The binder covered an exposed β-strand edge on a DUF91 domain-containing protein from Campylobacter, along with the hydrophobic and charged side chains flanking it. Such an edge offers free backbone groups with which another strand can pair.

Target sequence: MEQFIDENKRYNKILVCENKVKLTLGCNGREFYKILIDTKDTSKLKNEIARCDYVIATTDLEGIIIYVELKGGDLQKAFDQILNTHNFLNEKFSKRYIAIAYTGTPEASSILQRNTIRFKKRSFQRPFTSTKALMLKYDLETQEISK

Starting binder, a 90-residue minibinder: MEEIFAILRKYDLTPLEIIDERAPGIRELTFRFSKRAPAAALDNFFEDASEVLATYLKPGGRRELLMISTPDGGSIITFIANNSGLPRRR

Structure prediction before any mutation:
Amino acid sequence: MEQFIDENKRYNKILVCENKVKLTLGCNGREFYKILIDTKDTSKLKNEIARCDYVIATTDLEGIIIYVELKGGDLQKAFDQILNTHNFLNEKFSKRYIAIAYTGTPEASSILQRNTIRFKKRSFQRPFTSTKALMLKYDLETQEISK
Amino acid sequence: MEEIFAILRKYDLTPLEIIDERAPGIRELTFRFSKRAPAAALDNFFEDASEVLATYLKPGGRRELLMISTPDGGSIITFIANNSGLPRRR
Repeated sequence: MEQFIDENKRYNKILVCENKVKLTLGCNGREFYKILIDTKDTSKLKNEIARCDYVIATTDLEGIIIYVELKGGDLQKAFDQILNTHNFLNEKFSKRYIAIAYTGTPEASSILQRNTIRFKKRSFQRPFTSTKALMLKYDLETQEISK
Repeated sequence: MEEIFAILRKYDLTPLEIIDERAPGIRELTFRFSKRAPAAALDNFFEDASEVLATYLKPGGRRELLMISTPDGGSIITFIANNSGLPRRR
């Protein structure tokens, strides 16, 4: 994971967007790396396993990690890609979050319920999901990510 | 591009430096601000500029808007518009 980090790019406010969906993170004084996992130019990541789009992590590499997917309509695939990425990274962060912005699906409630349970078994916090735009922030008092 | 400069004027922001980098299908625009730039004005600029960037994308394009605090107390805001059409690895 450290091999994908530019030490000079310590963001304290981040917006990422693909066409129709976006995620914003207000870092509220905490510095985060934004790590592009799904890159075609990384030989050490070249395998055939689909991975999530980004990982946003505190610069200490110990506190908070957020797995990010910007997805069309396949919410279940977004969760599968996040799990693949988590298994690949083998990280030891204290708090793990999921953030998915997607265009919507009628099955969203059932998919969310099942994957909340699935990921809780792996020490993830309750997933953050939203249609179109997901707005997150770092909470100074609780040291947690919230909407 | 004039829309982004209009937002700078709206919030009375004067960057110390503007760097405009271009590659095929990619444009990266960087604004550097001194510590004198009010944090609230920078946040407003960040939010308004993010909506303007959405209007520049073509199908398959992606955008990023990123903010870094500098050691001297200033700020750097970077806008990246990538319309290269290169597929992401899945």

The binder's third strand ran along this edge, its Arg63, Leu65 and Met67 forming backbone hydrogen bonds with the target between Asn12 and Cys17. Its second helix lay against target Lys13, Leu15 and Lys22. All structures and changes in binding described here were computed, not measured. Each step edited the best design so far, called the parent, and was compared with it.

The first step, R63K+L65F, came out level with the parent in the prediction. Although the pose shifted, binder Lys63 still paired with and packed against target Cys17, as Phe65 did with target Leu15. Backbone pairing can accommodate different side chains, which may explain the tolerance. Neither edit was kept.

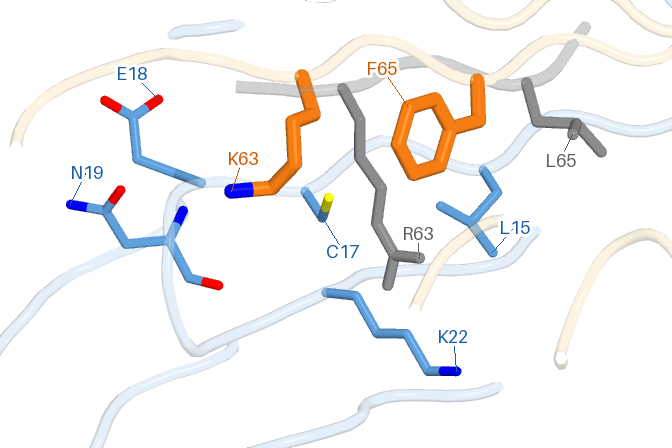
R63K+L65F, with old side chains in gray, new ones in orange and target residues, including Leu15 and Cys17, in blue. Throughout, dashed lines are the polar contacts of just the one model drawn; the text follows the consensus of the predictions, so the two can differ.

I68Q ranked far higher and became the parent. Binder Ile68 had rested against target Tyr11. Glutamine preserved that contact and added a hydrogen bond to the backbone of target Asn8, while binder Met67 gained packing against target Asn12. A polar side chain probably suited this spot beside a target loop better than a branched hydrocarbon did.

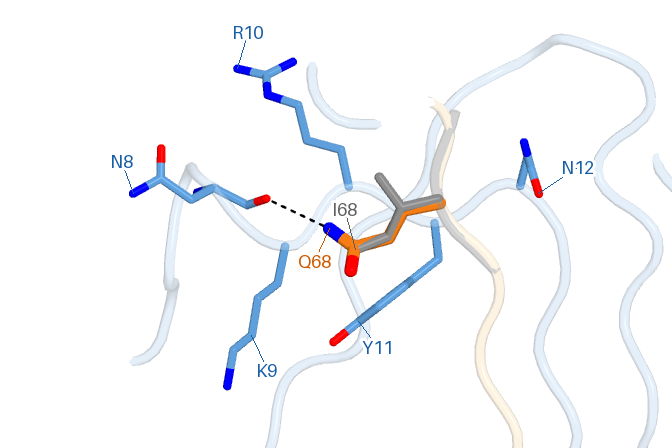
I68Q beside the target stretch from Asn8 to Asn12.

With E64P, the design fell far behind in the prediction and was dropped. Binder Glu64 had lain against target Val16 and Tyr54, with a salt bridge to Lys34 and a hydrogen bond to Tyr54. The variant could not be placed reliably on the target. Proline lacks both the carboxylate and a backbone NH, and it likely distorted the pairing strand.

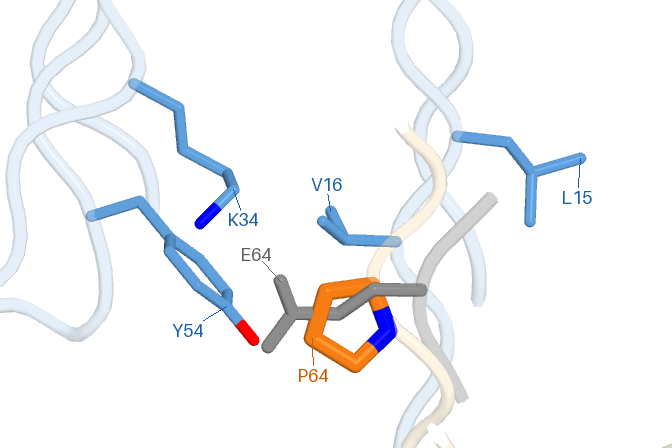
E64P laid onto the parent's pose, near target Val16, Lys34 and Tyr54.

D43Q+E64L ranked lower, so the parent stayed. Binder Gln43 made a hydrogen bond to target Lys13 where aspartate had made a salt bridge. Leu64 packed against target Val16, Lys34 and Tyr54 but lost glutamate's polar bonds, and binder Met67 no longer packed against target Asn12. The loss at position 64 was a plausible cause, though this step did not separate the edits.

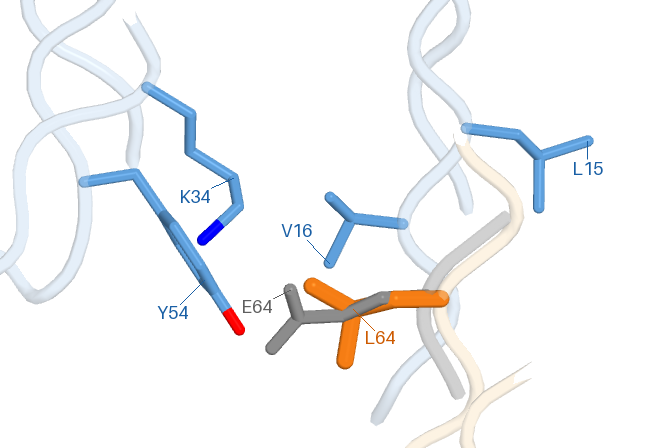
E64L among target Val16, Lys34 and Tyr54.

Q68S left the ranking about where it was, and glutamine was retained. Serine still touched target Tyr11 but made no hydrogen bond to Asn8. That bond therefore seemed dispensable, and the earlier gain may have owed more to replacing isoleucine with something polar.

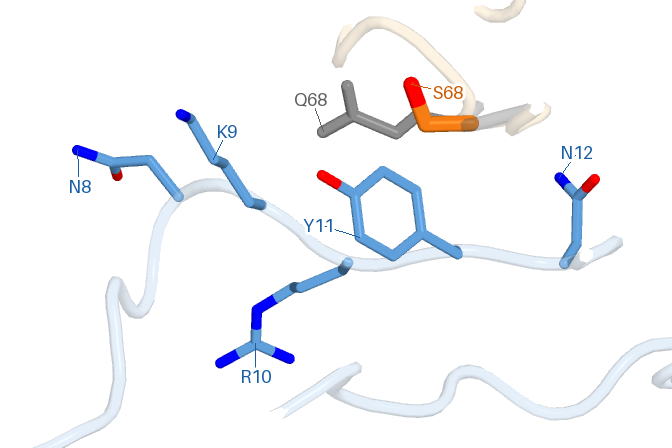
Q68S with target Asn8, Tyr11 and their neighbours.

S69K also finished about even with the parent and was set aside. Binder Ser69 had hydrogen-bonded to target Asn12, whereas lysine only grazed target Arg10, Asn12 and Glu31. The serine's bond apparently contributed little, as is common where water can take over.

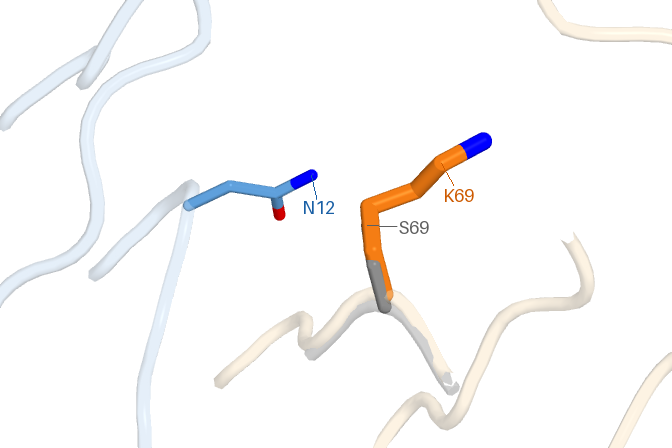
S69K next to target Asn12.

The next step, R90W, made no appreciable difference to the prediction and was not carried forward. The binder's terminal Arg90 had only brushed target Asp53, and tryptophan found no lasting partner. A large ring presumably had little to offer without a place to settle.

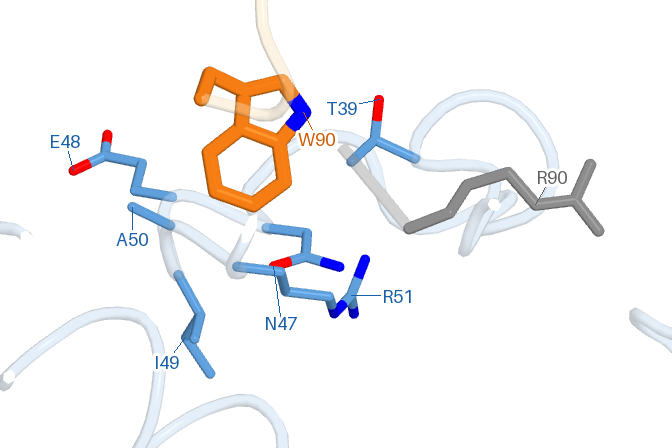
R90W, with the parent laid onto the new pose, near target Thr39 and Asn47 to Arg51.

D43Y ranked alongside the parent, which was kept. The salt bridge from binder Asp43 to target Lys13 gave way to tyrosine packing against the same residue. Lysine has a long hydrocarbon stem as well as a charged tip, so one kind of contact may have compensated for the other.

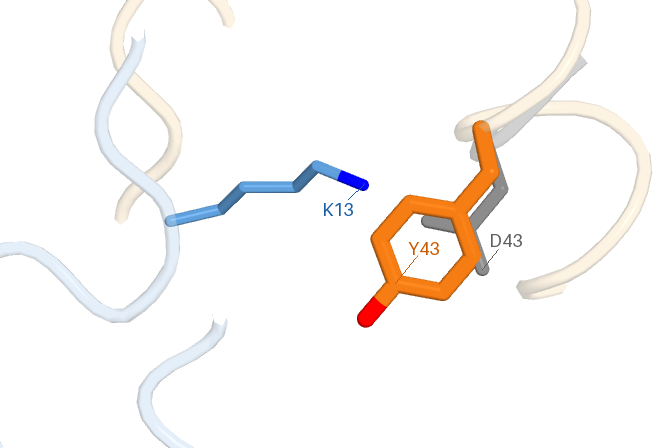
D43Y beside target Lys13.

R62K came out neither ahead nor behind and was not adopted. Binder Arg62 had both packed against target Glu18 and formed a salt bridge with it, and lysine kept only the packing. This suggested that the charge pair mattered little here.

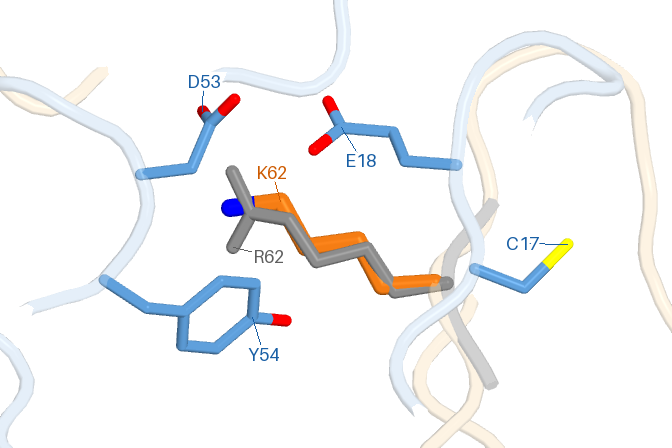
R62K with target Cys17, Glu18, Asp53 and Tyr54.

At the same position, R62Y came out ahead in the prediction and joined I68Q in the parent. Tyrosine likewise lay against target Glu18 without a salt bridge. Relative to the previous parent, binder Leu57 gained packing against Glu18, and binder Arg88 gained a salt bridge to it and a contact with target Leu36, while Met67 lost its packing against target Asn12. The broad ring may have fitted better than either flexible cation, or removing a positive charge may have left Glu18 more available to Arg88.

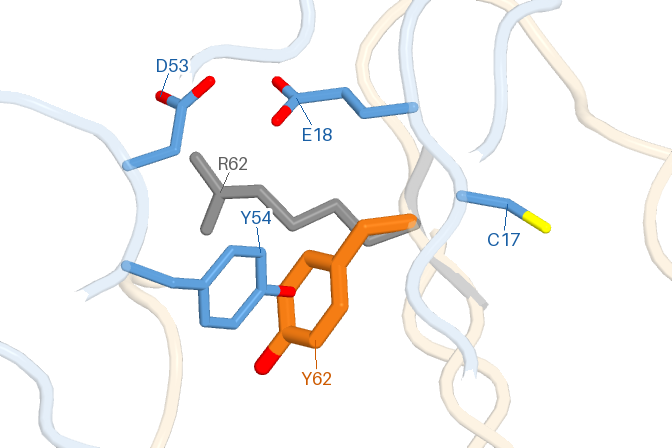
R62Y with target Cys17, Glu18, Asp53 and Tyr54.

P87W+R90W ranked far lower and was discarded. Binder position 87 had no stable contact before or after. In this parent, Arg90 rested on target Phe4 and made a backbone hydrogen bond with Lys9, whereas Trp90 merely skimmed target Lys9 and Lys34. Binder Glu64 lost its hold on target Tyr54, Leu57 left target Glu18, and binder Arg89 came near the like charge of target Lys40. A new salt bridge from binder Glu47 to target Lys13 did not make up the difference. The bulky rings may have rearranged the tail, but neither could be blamed alone.

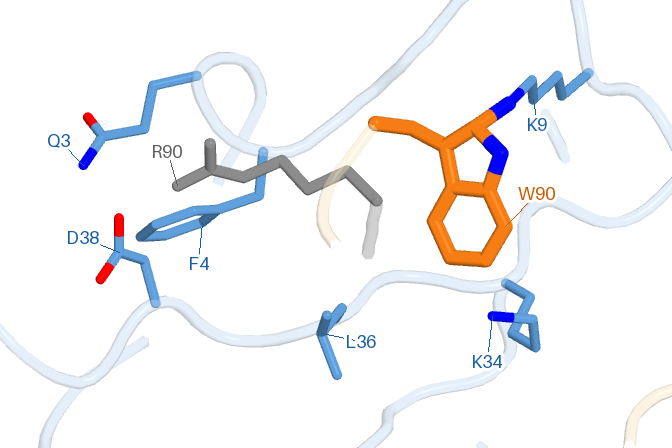
R90W near target Phe4, Lys9 and Lys34.

E47D+R63L ranked higher, and both edits passed into the parent. Binder Glu47 had lacked a steady partner, while the shorter Asp47 formed a salt bridge with target Lys13. Leu63 kept the backbone pairing with target Cys17 and added packing that Arg63 lacked in this parent. Binder Met67 regained its packing against target Asn12, although Leu57 drew back from target Cys17 and Glu18, and Glu64 from target Val16. A better placed charge, hydrophobic cover for the cysteine, or both could have been responsible.

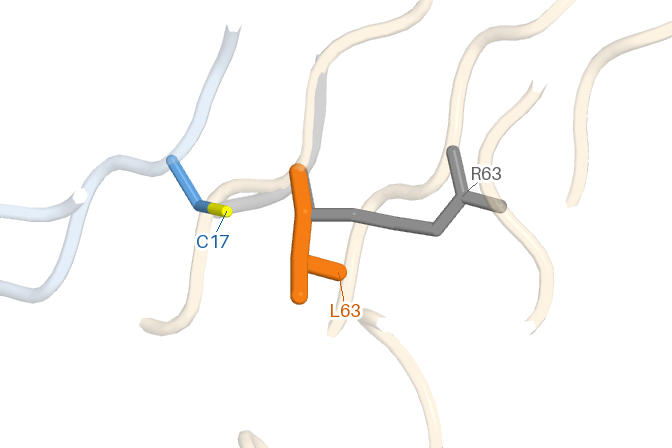
R63L beside target Cys17.

S50N held roughly level in the prediction and was not kept. Like serine, asparagine sat against target Leu15, and it added a hydrogen bond to target Lys22. Binder Leu63 meanwhile lost its packing against target Cys17, so gain and loss may have cancelled.

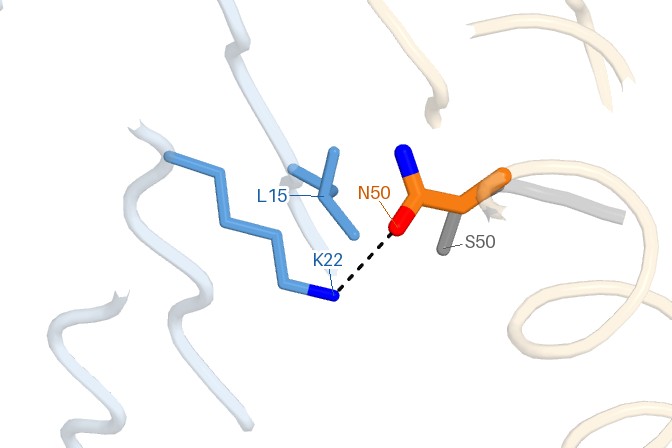
S50N with target Leu15 and Lys22.

L57W came out behind, leaving the parent in place. Binder Leu57, in a loop, had made only glancing contact with target Cys17. Tryptophan reached target Asn19 and Lys20, while binder Met67 lost its packing against target Asn12. These polar residues may have been poor partners for the ring, though the contacts did not clearly explain the drop.

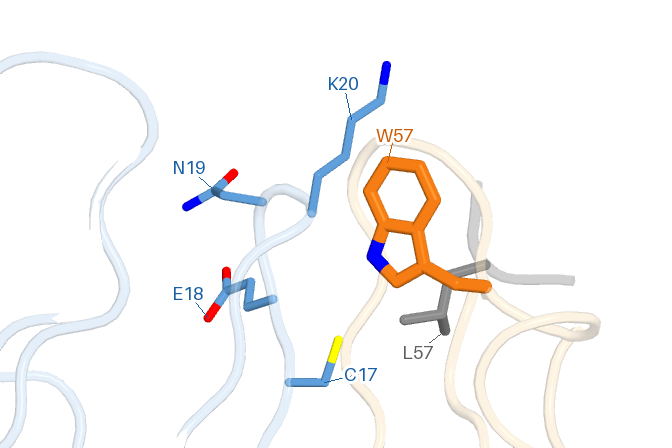
L57W along the target stretch from Cys17 to Lys20.

With A54M, the ranking hardly moved, and alanine stayed. Binder Ala54 had scarcely reached target Cys17, whereas methionine lay against both Cys17 and Lys22. The cost of ordering a flexible side chain may have offset the added contact.

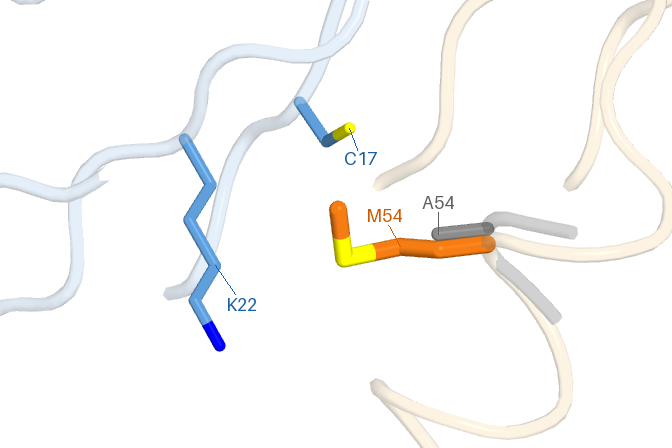
A54M with target Cys17 and Lys22.

D43S ranked on a par with the parent and was not taken up. Serine replaced the salt bridge to target Lys13 with a hydrogen bond. Together with the tyrosine variant, this suggested that binder position 43 needed no charge, and it made E64L the likelier cause of the drop with D43Q+E64L.

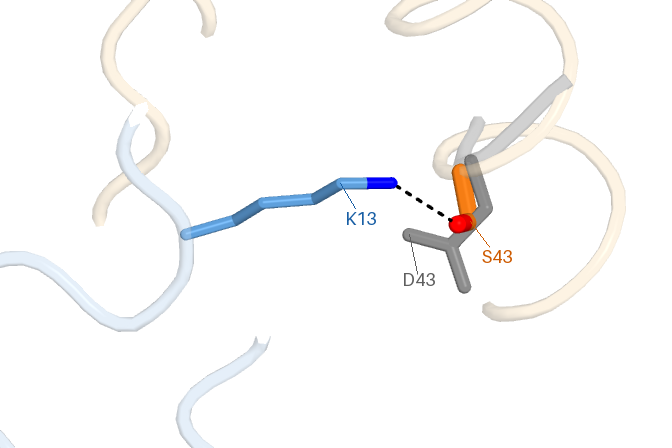
D43S beside target Lys13.

The best design overall carried E47D+R62Y+R63L+I68Q. It ranked far higher than the start, and its interface was predicted with confidence.

Final sequence: MEEIFAILRKYDLTPLEIIDERAPGIRELTFRFSKRAPAAALDNFFDDASEVLATYLKPGGYLELLMQSTPDGGSIITFIANNSGLPRRR

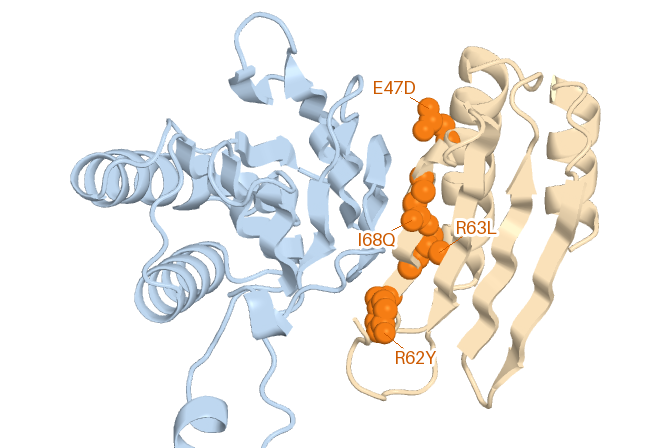
The final complex, with the target in pale blue, the binder in pale orange and the side chains that differ from the start as orange spheres.

The predictions favored a binder whose positions 63, 65 and 67 paired with the target's strand edge. Along that strand they preferred tyrosine at 62 against target Glu18, glutamate at 64 facing target Lys34 and Tyr54, and a polar residue at 68, either glutamine or serine, beside target Tyr11. Leucine at 63 over target Cys17 and aspartate at 47 near target Lys13 were favored as a pair. Binder Phe46 and Leu66 supplied hydrophobic packing but were never varied, while position 43 accepted quite different side chains.

Extra contacts from binder positions 50 and 54 brought no clear predicted benefit. The changes to avoid, by these predictions, were proline at 64 in the pairing strand, probably also a hydrophobic replacement for that glutamate, and tryptophan in the loop at 57 or at 87 and 90 together in the tail.